The target is the flagellar secretion chaperone FliS from Bdellovibrionota.

Target sequence: MAGPYGANQYKQTSIMTASKGQILLMLYEAAIRNVKKASLAIEKNDMVTKGTSIGKAHDILNELVNTLDFEVGGNIAQELERLYSFMIETLIKANIENSKDKLANIQHLLETLLEGWRGAVMQVNKSTAAK

Starting nanobody, numbered sequentially along the chain: QVQLVESGGGLVQAGGSLRLSCAASGRDLPMYAFGWFRRAPGKEREFVATITWFDDYTFYTDSVKGRFTISRDHAKNTVSLQMNSLRPEDTAVYYCAARPLFSSSYSEEGVKYWGQGTRVTVSA

Co-folded model of the target and the binder:
Amino acid sequence: MAGPYGANQYKQTSIMTASKGQILLMLYEAAIRNVKKASLAIEKNDMVTKGTSIGKAHDILNELVNTLDFEVGGNIAQELERLYSFMIETLIKANIENSKDKLANIQHLLETLLEGWRGAVMQVNKSTAAK
Amino acid sequence: QVQLVESGGGLVQAGGSLRLSCAASGRDLPMYAFGWFRRAPGKEREFVATITWFDDYTFYTDSVKGRFTISRDHAKNTVSLQMNSLRPEDTAVYYCAARPLFSSSYSEEGVKYWGQGTRVTVSA
Repeated sequence: MAGPYGANQYKQTSIMTASKGQILLMLYEAAIRNVKKASLAIEKNDMVTKGTSIGKAHDILNELVNTLDFEVGGNIAQELERLYSFMIETLIKANIENSKDKLANIQHLLETLLEGWRGAVMQVNKSTAAK
Repeated sequence: QVQLVESGGGLVQAGGSLRLSCAASGRDLPMYAFGWFRRAPGKEREFVATITWFDDYTFYTDSVKGRFTISRDHAKNTVSLQMNSLRPEDTAVYYCAARPLFSSSYSEEGVKYWGQGTRVTVSA
């Protein structure tokens, strides 16, 4: 049970450091889970689960695009937008073609980005804090 | 993790054309921007052109705009530089380069992998 003065400091710290970084990591992890689920669903010829899982991954990627701040992020945000758009296009093609290879490609890109984000979350926050 | 091998250099007359090629191998090519740098005799190495592997976004130094075209071929894993309307000042060793995405710089400092270089000589 948090004390009154600790609760205020904890909430501010949580919001500034944990909420942005943690939400980003959780979105990546959820996207990866759904891409893996879609790949397995293709393998099992389960087109309902494939469609549902791809739809969820698609929505998560669009959310990632919508959260970009181009004024603060500059070239990094622009490159991220282009990479997310590439993954969205590839996901759509994977759905049409039932392509596990394209899903594996997306999974690998997301895993690479996730690893980078775990190391760089504070740097992105420092960049976005510049006024 | 990425290996780069250039080819296509040589001797060409001013006003002529030459096509450089760079074979890229390794993992995660979509996570890189590829490009060309050049070093003229007695000068420091300078940026020429870059292309992002996954979507073909390009950027050129001013002195080559309209004359040089960078491209990539996913099937062959190659990056190419088509050099038209060549001038004697284009004489240099040309280096293929790979830069990780999300870098704030096109300078040498952002490059992680280099090729060995290929010589281009433009005679008057």

All structures and binding effects here are model predictions, and experiments might show something different.

## Mutant 1: position 30

The swap Pro30→Gln, in the nanobody's CDR1 loop, scores above the starting design. Proline only grazes target Leu109, whereas glutamine rests against it and hydrogen-bonds to target Asn105. The gain probably comes from a longer side chain that covers the leucine while offering its amide to a polar neighbour. This mutant becomes the template, the design on which further swaps are made.

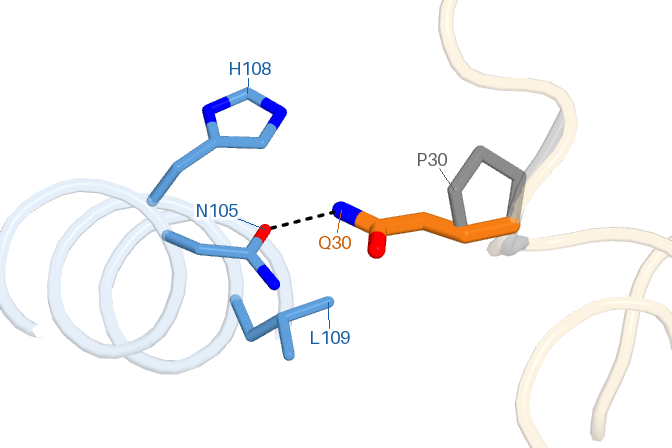
Pro30→Gln near FliS Asn105, His108 and Leu109 (blue), with the old side chain (gray) overlaid on the pose of the new one (orange). The close-ups each come from a single predicted structure, whose polar contacts are dashed; the text counts only contacts that most of the models share.

## Mutant 2: positions 31, 103 and 106

With Met31→Val/Ser103→Thr/Tyr106→Ser, computed binding goes down sharply. In the template, Met31 skims a largely hydrophobic patch of target Leu83, Leu109, Thr112 and Leu113, and Ser103 brushes target Ile76. Tyr106 lies against target Asn75 and Glu79, hydrogen-bonding to the Asn75 backbone. The mutant cannot be placed reliably on FliS. Shorter side chains at 31 and 106 may be responsible, but no swap is isolated.

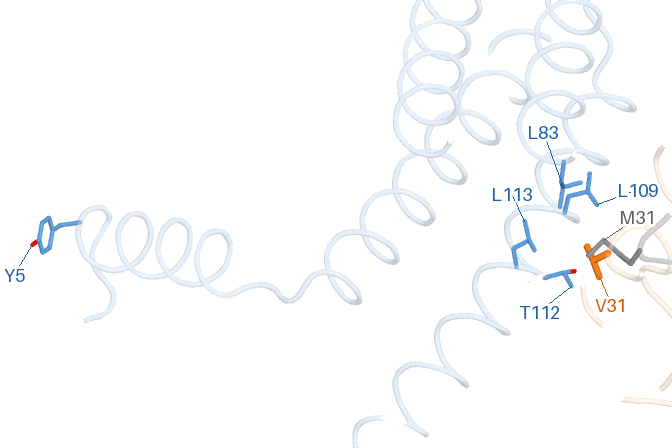
Met31→Val, with FliS Leu83, Leu109, Thr112 and Leu113.

## Mutant 3: positions 30, 31 and 104

Gln30→Pro/Met31→Val/Ser104→Asp is predicted to be strongly deleterious, and no dependable bound structure emerges. The swaps remove the amide that bonds to target Asn105, shorten residue 31 and put a charge where serine brushes target Ile76. Met31→Val is shared with mutant 2, which makes it a suspect without proving the case.

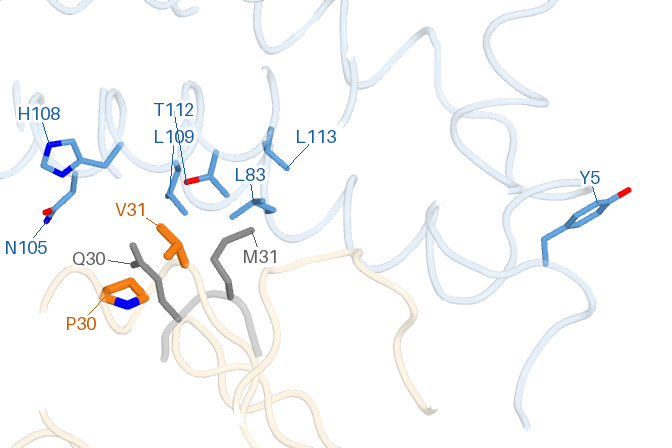
Gln30→Pro/Met31→Val, with FliS Leu83, Asn105, Leu109 and Leu113.

## Mutant 4: position 54

Phe54→Trp, in CDR2, scores far below the template. Phenylalanine nestles against target Arg82, Leu83 and Phe86, surroundings that suit a flat, nonpolar ring. With tryptophan, the nanobody's placement becomes uncertain, suggesting that the larger double ring does not fit there.

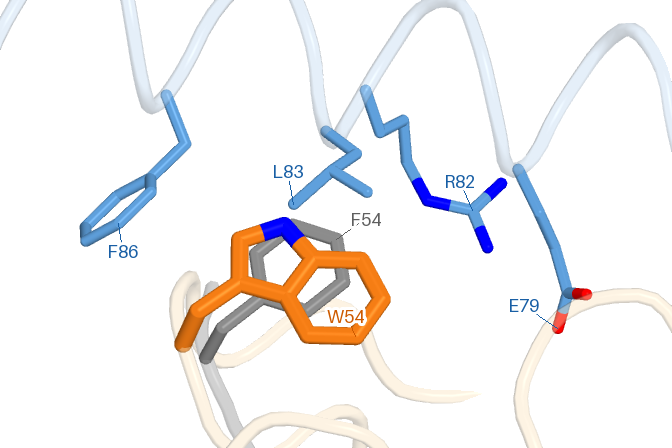
Phe54→Trp, with FliS Arg82, Leu83 and Phe86.

## Mutant 5: positions 104 and 105

Ser104→Asp/Ser105→Leu, in CDR3, is predicted to be beneficial. Residue 104 gives up its faint contact with target Ile76, while residue 105, previously without a steady partner, now leans on target Asn75. Extra surface buried by leucine is a plausible explanation, though the swaps are not tested separately. Both enter the template.

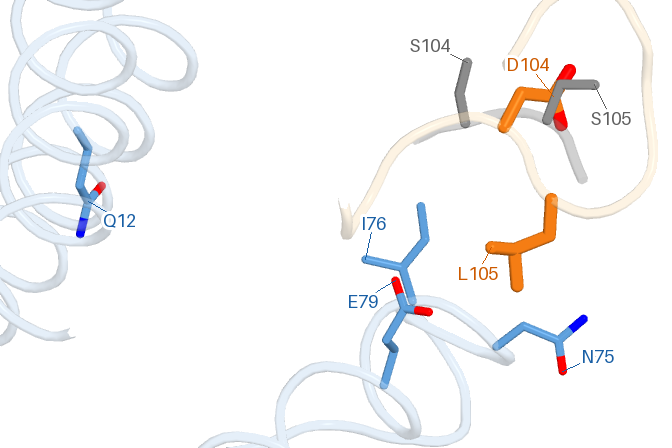
Ser104→Asp/Ser105→Leu, with FliS Asn75, Ile76 and Glu79.

## Mutant 6: positions 52, 102 and 103

Thr52→Ala/Phe102→Leu/Ser103→Thr is predicted to be roughly neutral, so the template stays. Alanine lacks the hydroxyl of Thr52 and loses the hydrogen bond to target Arg82. Leu102 still meets target Ile76, Glu79 and Leu80 and keeps the backbone hydrogen bond to Glu79, but no longer reaches Leu83 or Leu113. Thr103 lightly touches target Ile76 and Glu79.

The nanobody also shifts, bringing its Met31 against target Leu109 and its Leu101 against target Leu83. These hydrophobic gains may offset the losses, so a neutral total need not mean that each swap is harmless.

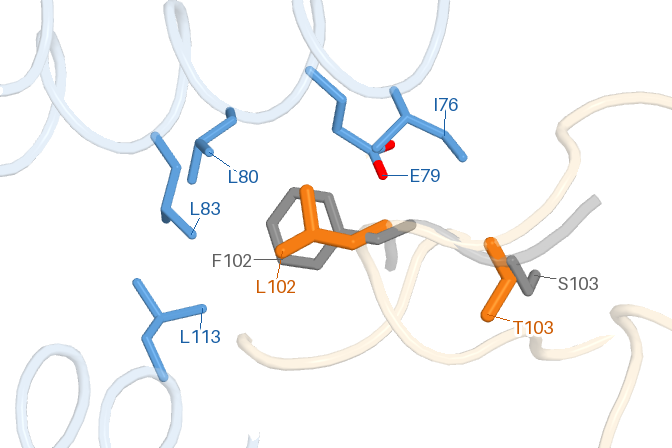
Phe102→Leu/Ser103→Thr, with FliS Ile76, Glu79, Leu80, Leu83 and Leu113.

## Mutant 7: position 28

After Asp28→Thr in CDR1, computed binding goes down steeply. Aspartate hydrogen-bonds to target His108, while threonine merely sits against it. The nanobody moves and gains the same Met31 and Leu101 contacts as in mutant 6, evidently without making up the loss. The histidine seems to prefer a carboxylate partner.

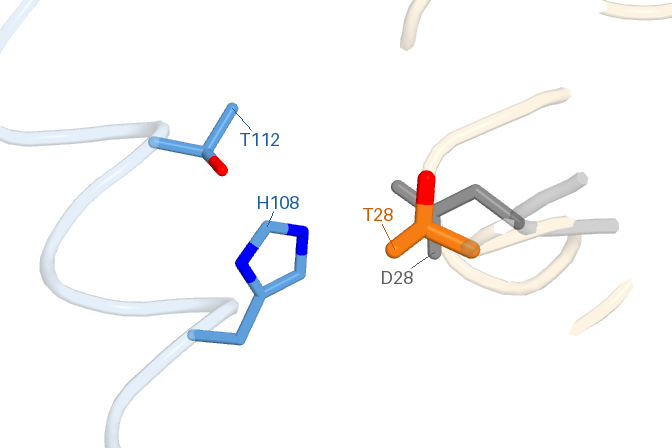
Asp28→Thr, with FliS His108 and Thr112.

## Mutant 8: position 54

Phe54→Tyr is predicted to be very harmful. Tyrosine adds just a hydroxyl to the ring that meets target Arg82, Leu83 and Phe86, yet no convincing complex results. The site may lack room for that group, or a partner to satisfy it once buried.

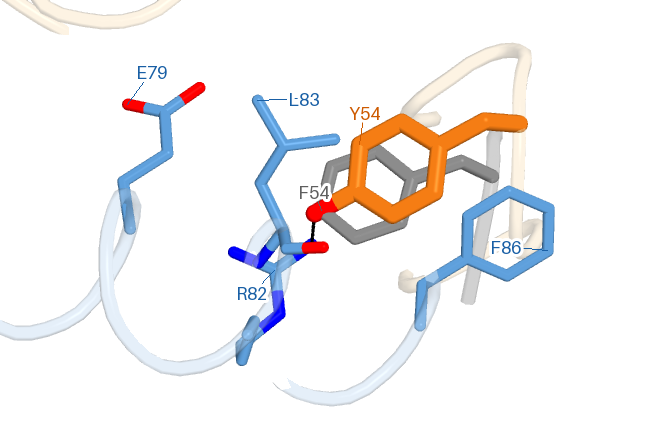
Phe54→Tyr, with FliS Arg82, Leu83 and Phe86.

## Mutant 9: positions 56, 103 and 106

With Asp56→Gly/Ser103→Thr/Tyr106→Thr, computed binding goes up, and all three swaps join the template. Residue 56, in CDR2, has no stable target contact before or after. In CDR3, residue 103 trades a light touch on target Ile76 for one on Glu79, and residue 106 loses what is by now a marginal contact with target Asn75. These contacts do not explain the gain. The nanobody does reposition, so loop shape or the removed charge may matter.

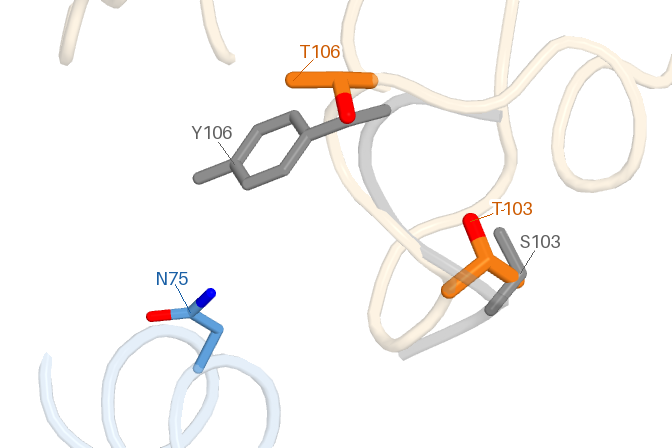
Ser103→Thr/Tyr106→Thr, with FliS Asn75.

## Mutant 10: positions 31 and 54

Met31→Thr/Phe54→Tyr scores far below the new template. Beforehand, Met31 only grazes target Leu109 and Thr112, while Phe54 still sits against target Arg82, Leu83 and Phe86. Afterwards, the binding geometry is unresolved. Tyrosine alone produces a large drop in mutant 8, so this result says little about threonine at 31.

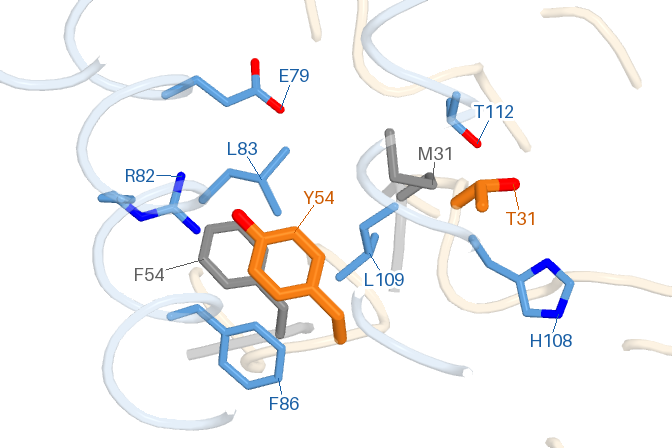
Met31→Thr/Phe54→Tyr, with FliS Arg82, Leu83, Phe86, Leu109 and Thr112.

## Mutant 11: positions 28 and 30

The CDR1 pair Asp28→Ser/Gln30→Tyr is predicted to be highly deleterious. Serine preserves both the hydrogen bond and the packing with target His108. Tyrosine leaves glutamine's partners, target Asn105 and Leu109, for target Phe86. The nanobody shifts, and its Leu105 comes off target Asn75. The cost could lie in those lost contacts, in the missing charge at 28, or in both.

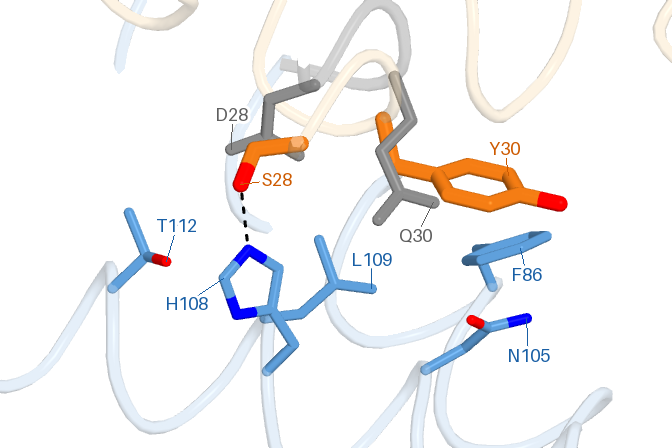
Asp28→Ser/Gln30→Tyr, with FliS Phe86, Asn105, His108 and Leu109.

## Mutant 12: position 54

Phe54→Leu sends computed binding far down, leaving no trustworthy structure of the complex. Leucine is hydrophobic too, but it is smaller and branched, and cannot present a flat face to target Arg82, Leu83 and Phe86. Alongside tryptophan and tyrosine, it suggests that this site selects for shape as well as nonpolar character.

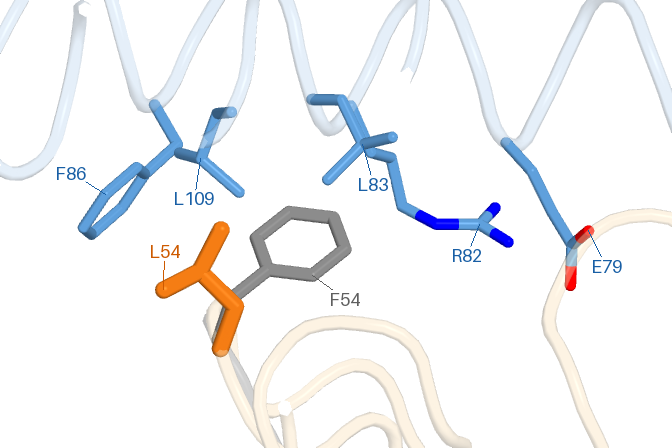
Phe54→Leu, with FliS Arg82, Leu83 and Phe86.

## Mutant 13: positions 28 and 101

Asp28→Gln/Leu101→Lys is predicted to be severely harmful. In the template, Asp28 bonds to target His108 and Leu101 lies against target Glu79. Lysine could in principle pair with that glutamate, but the mutant's contacts cannot be assigned reliably. Losing the aspartate fits the earlier drops at position 28, although lysine may contribute.

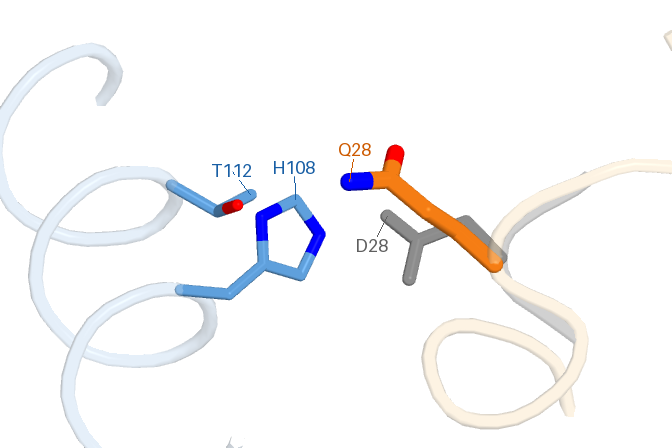
Asp28→Gln, overlaid on the template's pose, with FliS His108 and Thr112.

## Mutant 14: positions 30, 52 and 54

Gln30→Tyr/Thr52→His/Phe54→Tyr scores far below the template and has no well-defined binding mode. Bulky rings replace the side chains that hydrogen-bond to target Asn105 and Arg82, from positions 30 and 52 respectively. Either change could hurt, but tyrosine at 54 may be enough to account for the result.

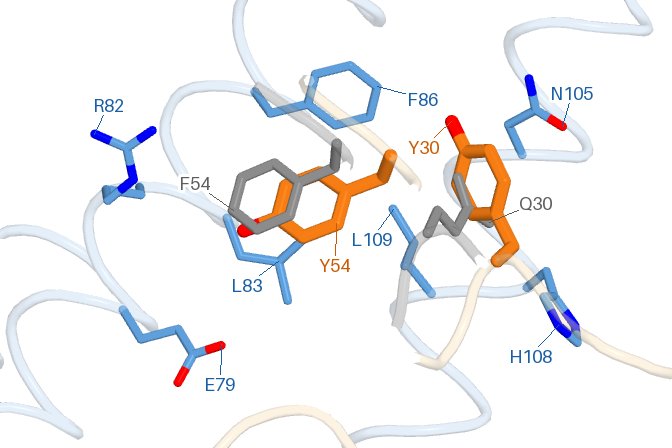
Gln30→Tyr/Phe54→Tyr, with FliS Arg82, Phe86, Asn105 and Leu109.

## Mutant 15: positions 54 and 101

With Phe54→Arg/Leu101→Val, computed binding goes down heavily, and the nanobody finds no clear seat on FliS. Arginine would bring a positive charge beside target Arg82 and the nonpolar Leu83 and Phe86, while valine shortens the side chain lying on target Glu79. The first seems the likelier problem, but their effects cannot be separated.

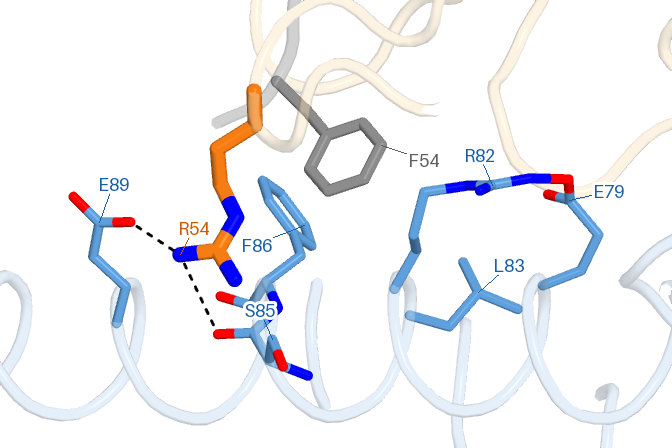
Phe54→Arg, with FliS Glu79, Arg82, Leu83 and Phe86.

## What FliS wants from a binder

The best design is mutant 9, which carries Pro30→Gln/Asp56→Gly/Ser103→Thr/Ser104→Asp/Ser105→Leu/Tyr106→Thr. It scores far above the start, with a confidently predicted interface.

Final sequence: QVQLVESGGGLVQAGGSLRLSCAASGRDLQMYAFGWFRRAPGKEREFVATITWFDGYTFYTDSVKGRFTISRDHAKNTVSLQMNSLRPEDTAVYYCAARPLFTDLTSEEGVKYWGQGTRVTVSA

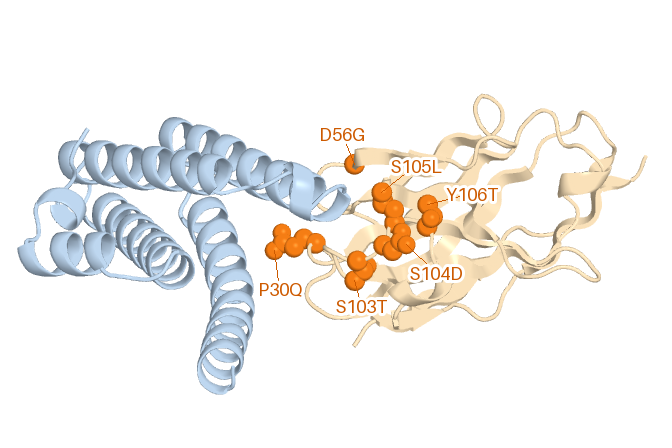
The final complex, with FliS in pale blue, the nanobody in pale orange and the side chains that differ from the start as orange spheres.

On this helical surface, the predictions favor a hydrophobic centre built from two binder rings: Phe54 against target Arg82, Leu83 and Phe86, and Phe102 across target Ile76, Glu79, Leu80, Leu83 and Leu113. Position 102 appears more forgiving, since leucine is tolerated there in one combination.

The target's polar residues have matching partners. Target Arg82 takes a salt bridge from binder Asp55, a hydrogen bond from Thr52 and packing from Tyr57. Target Glu79 takes a salt bridge from binder Arg99, a backbone hydrogen bond from Phe102 and packing from Leu101. In CDR1, the predictions favor aspartate at 28 for target His108 and glutamine at 30 for target Asn105 and Leu109. Leucine at 105, covering target Asn75, belongs to a favorable pair of swaps.

Above all, the predictions argue against replacing binder Phe54, even with a close relative, or giving up Asp28. Tyrosine at 30 and swaps at 31 or 101 also deserve caution, though that evidence comes only from combined mutants.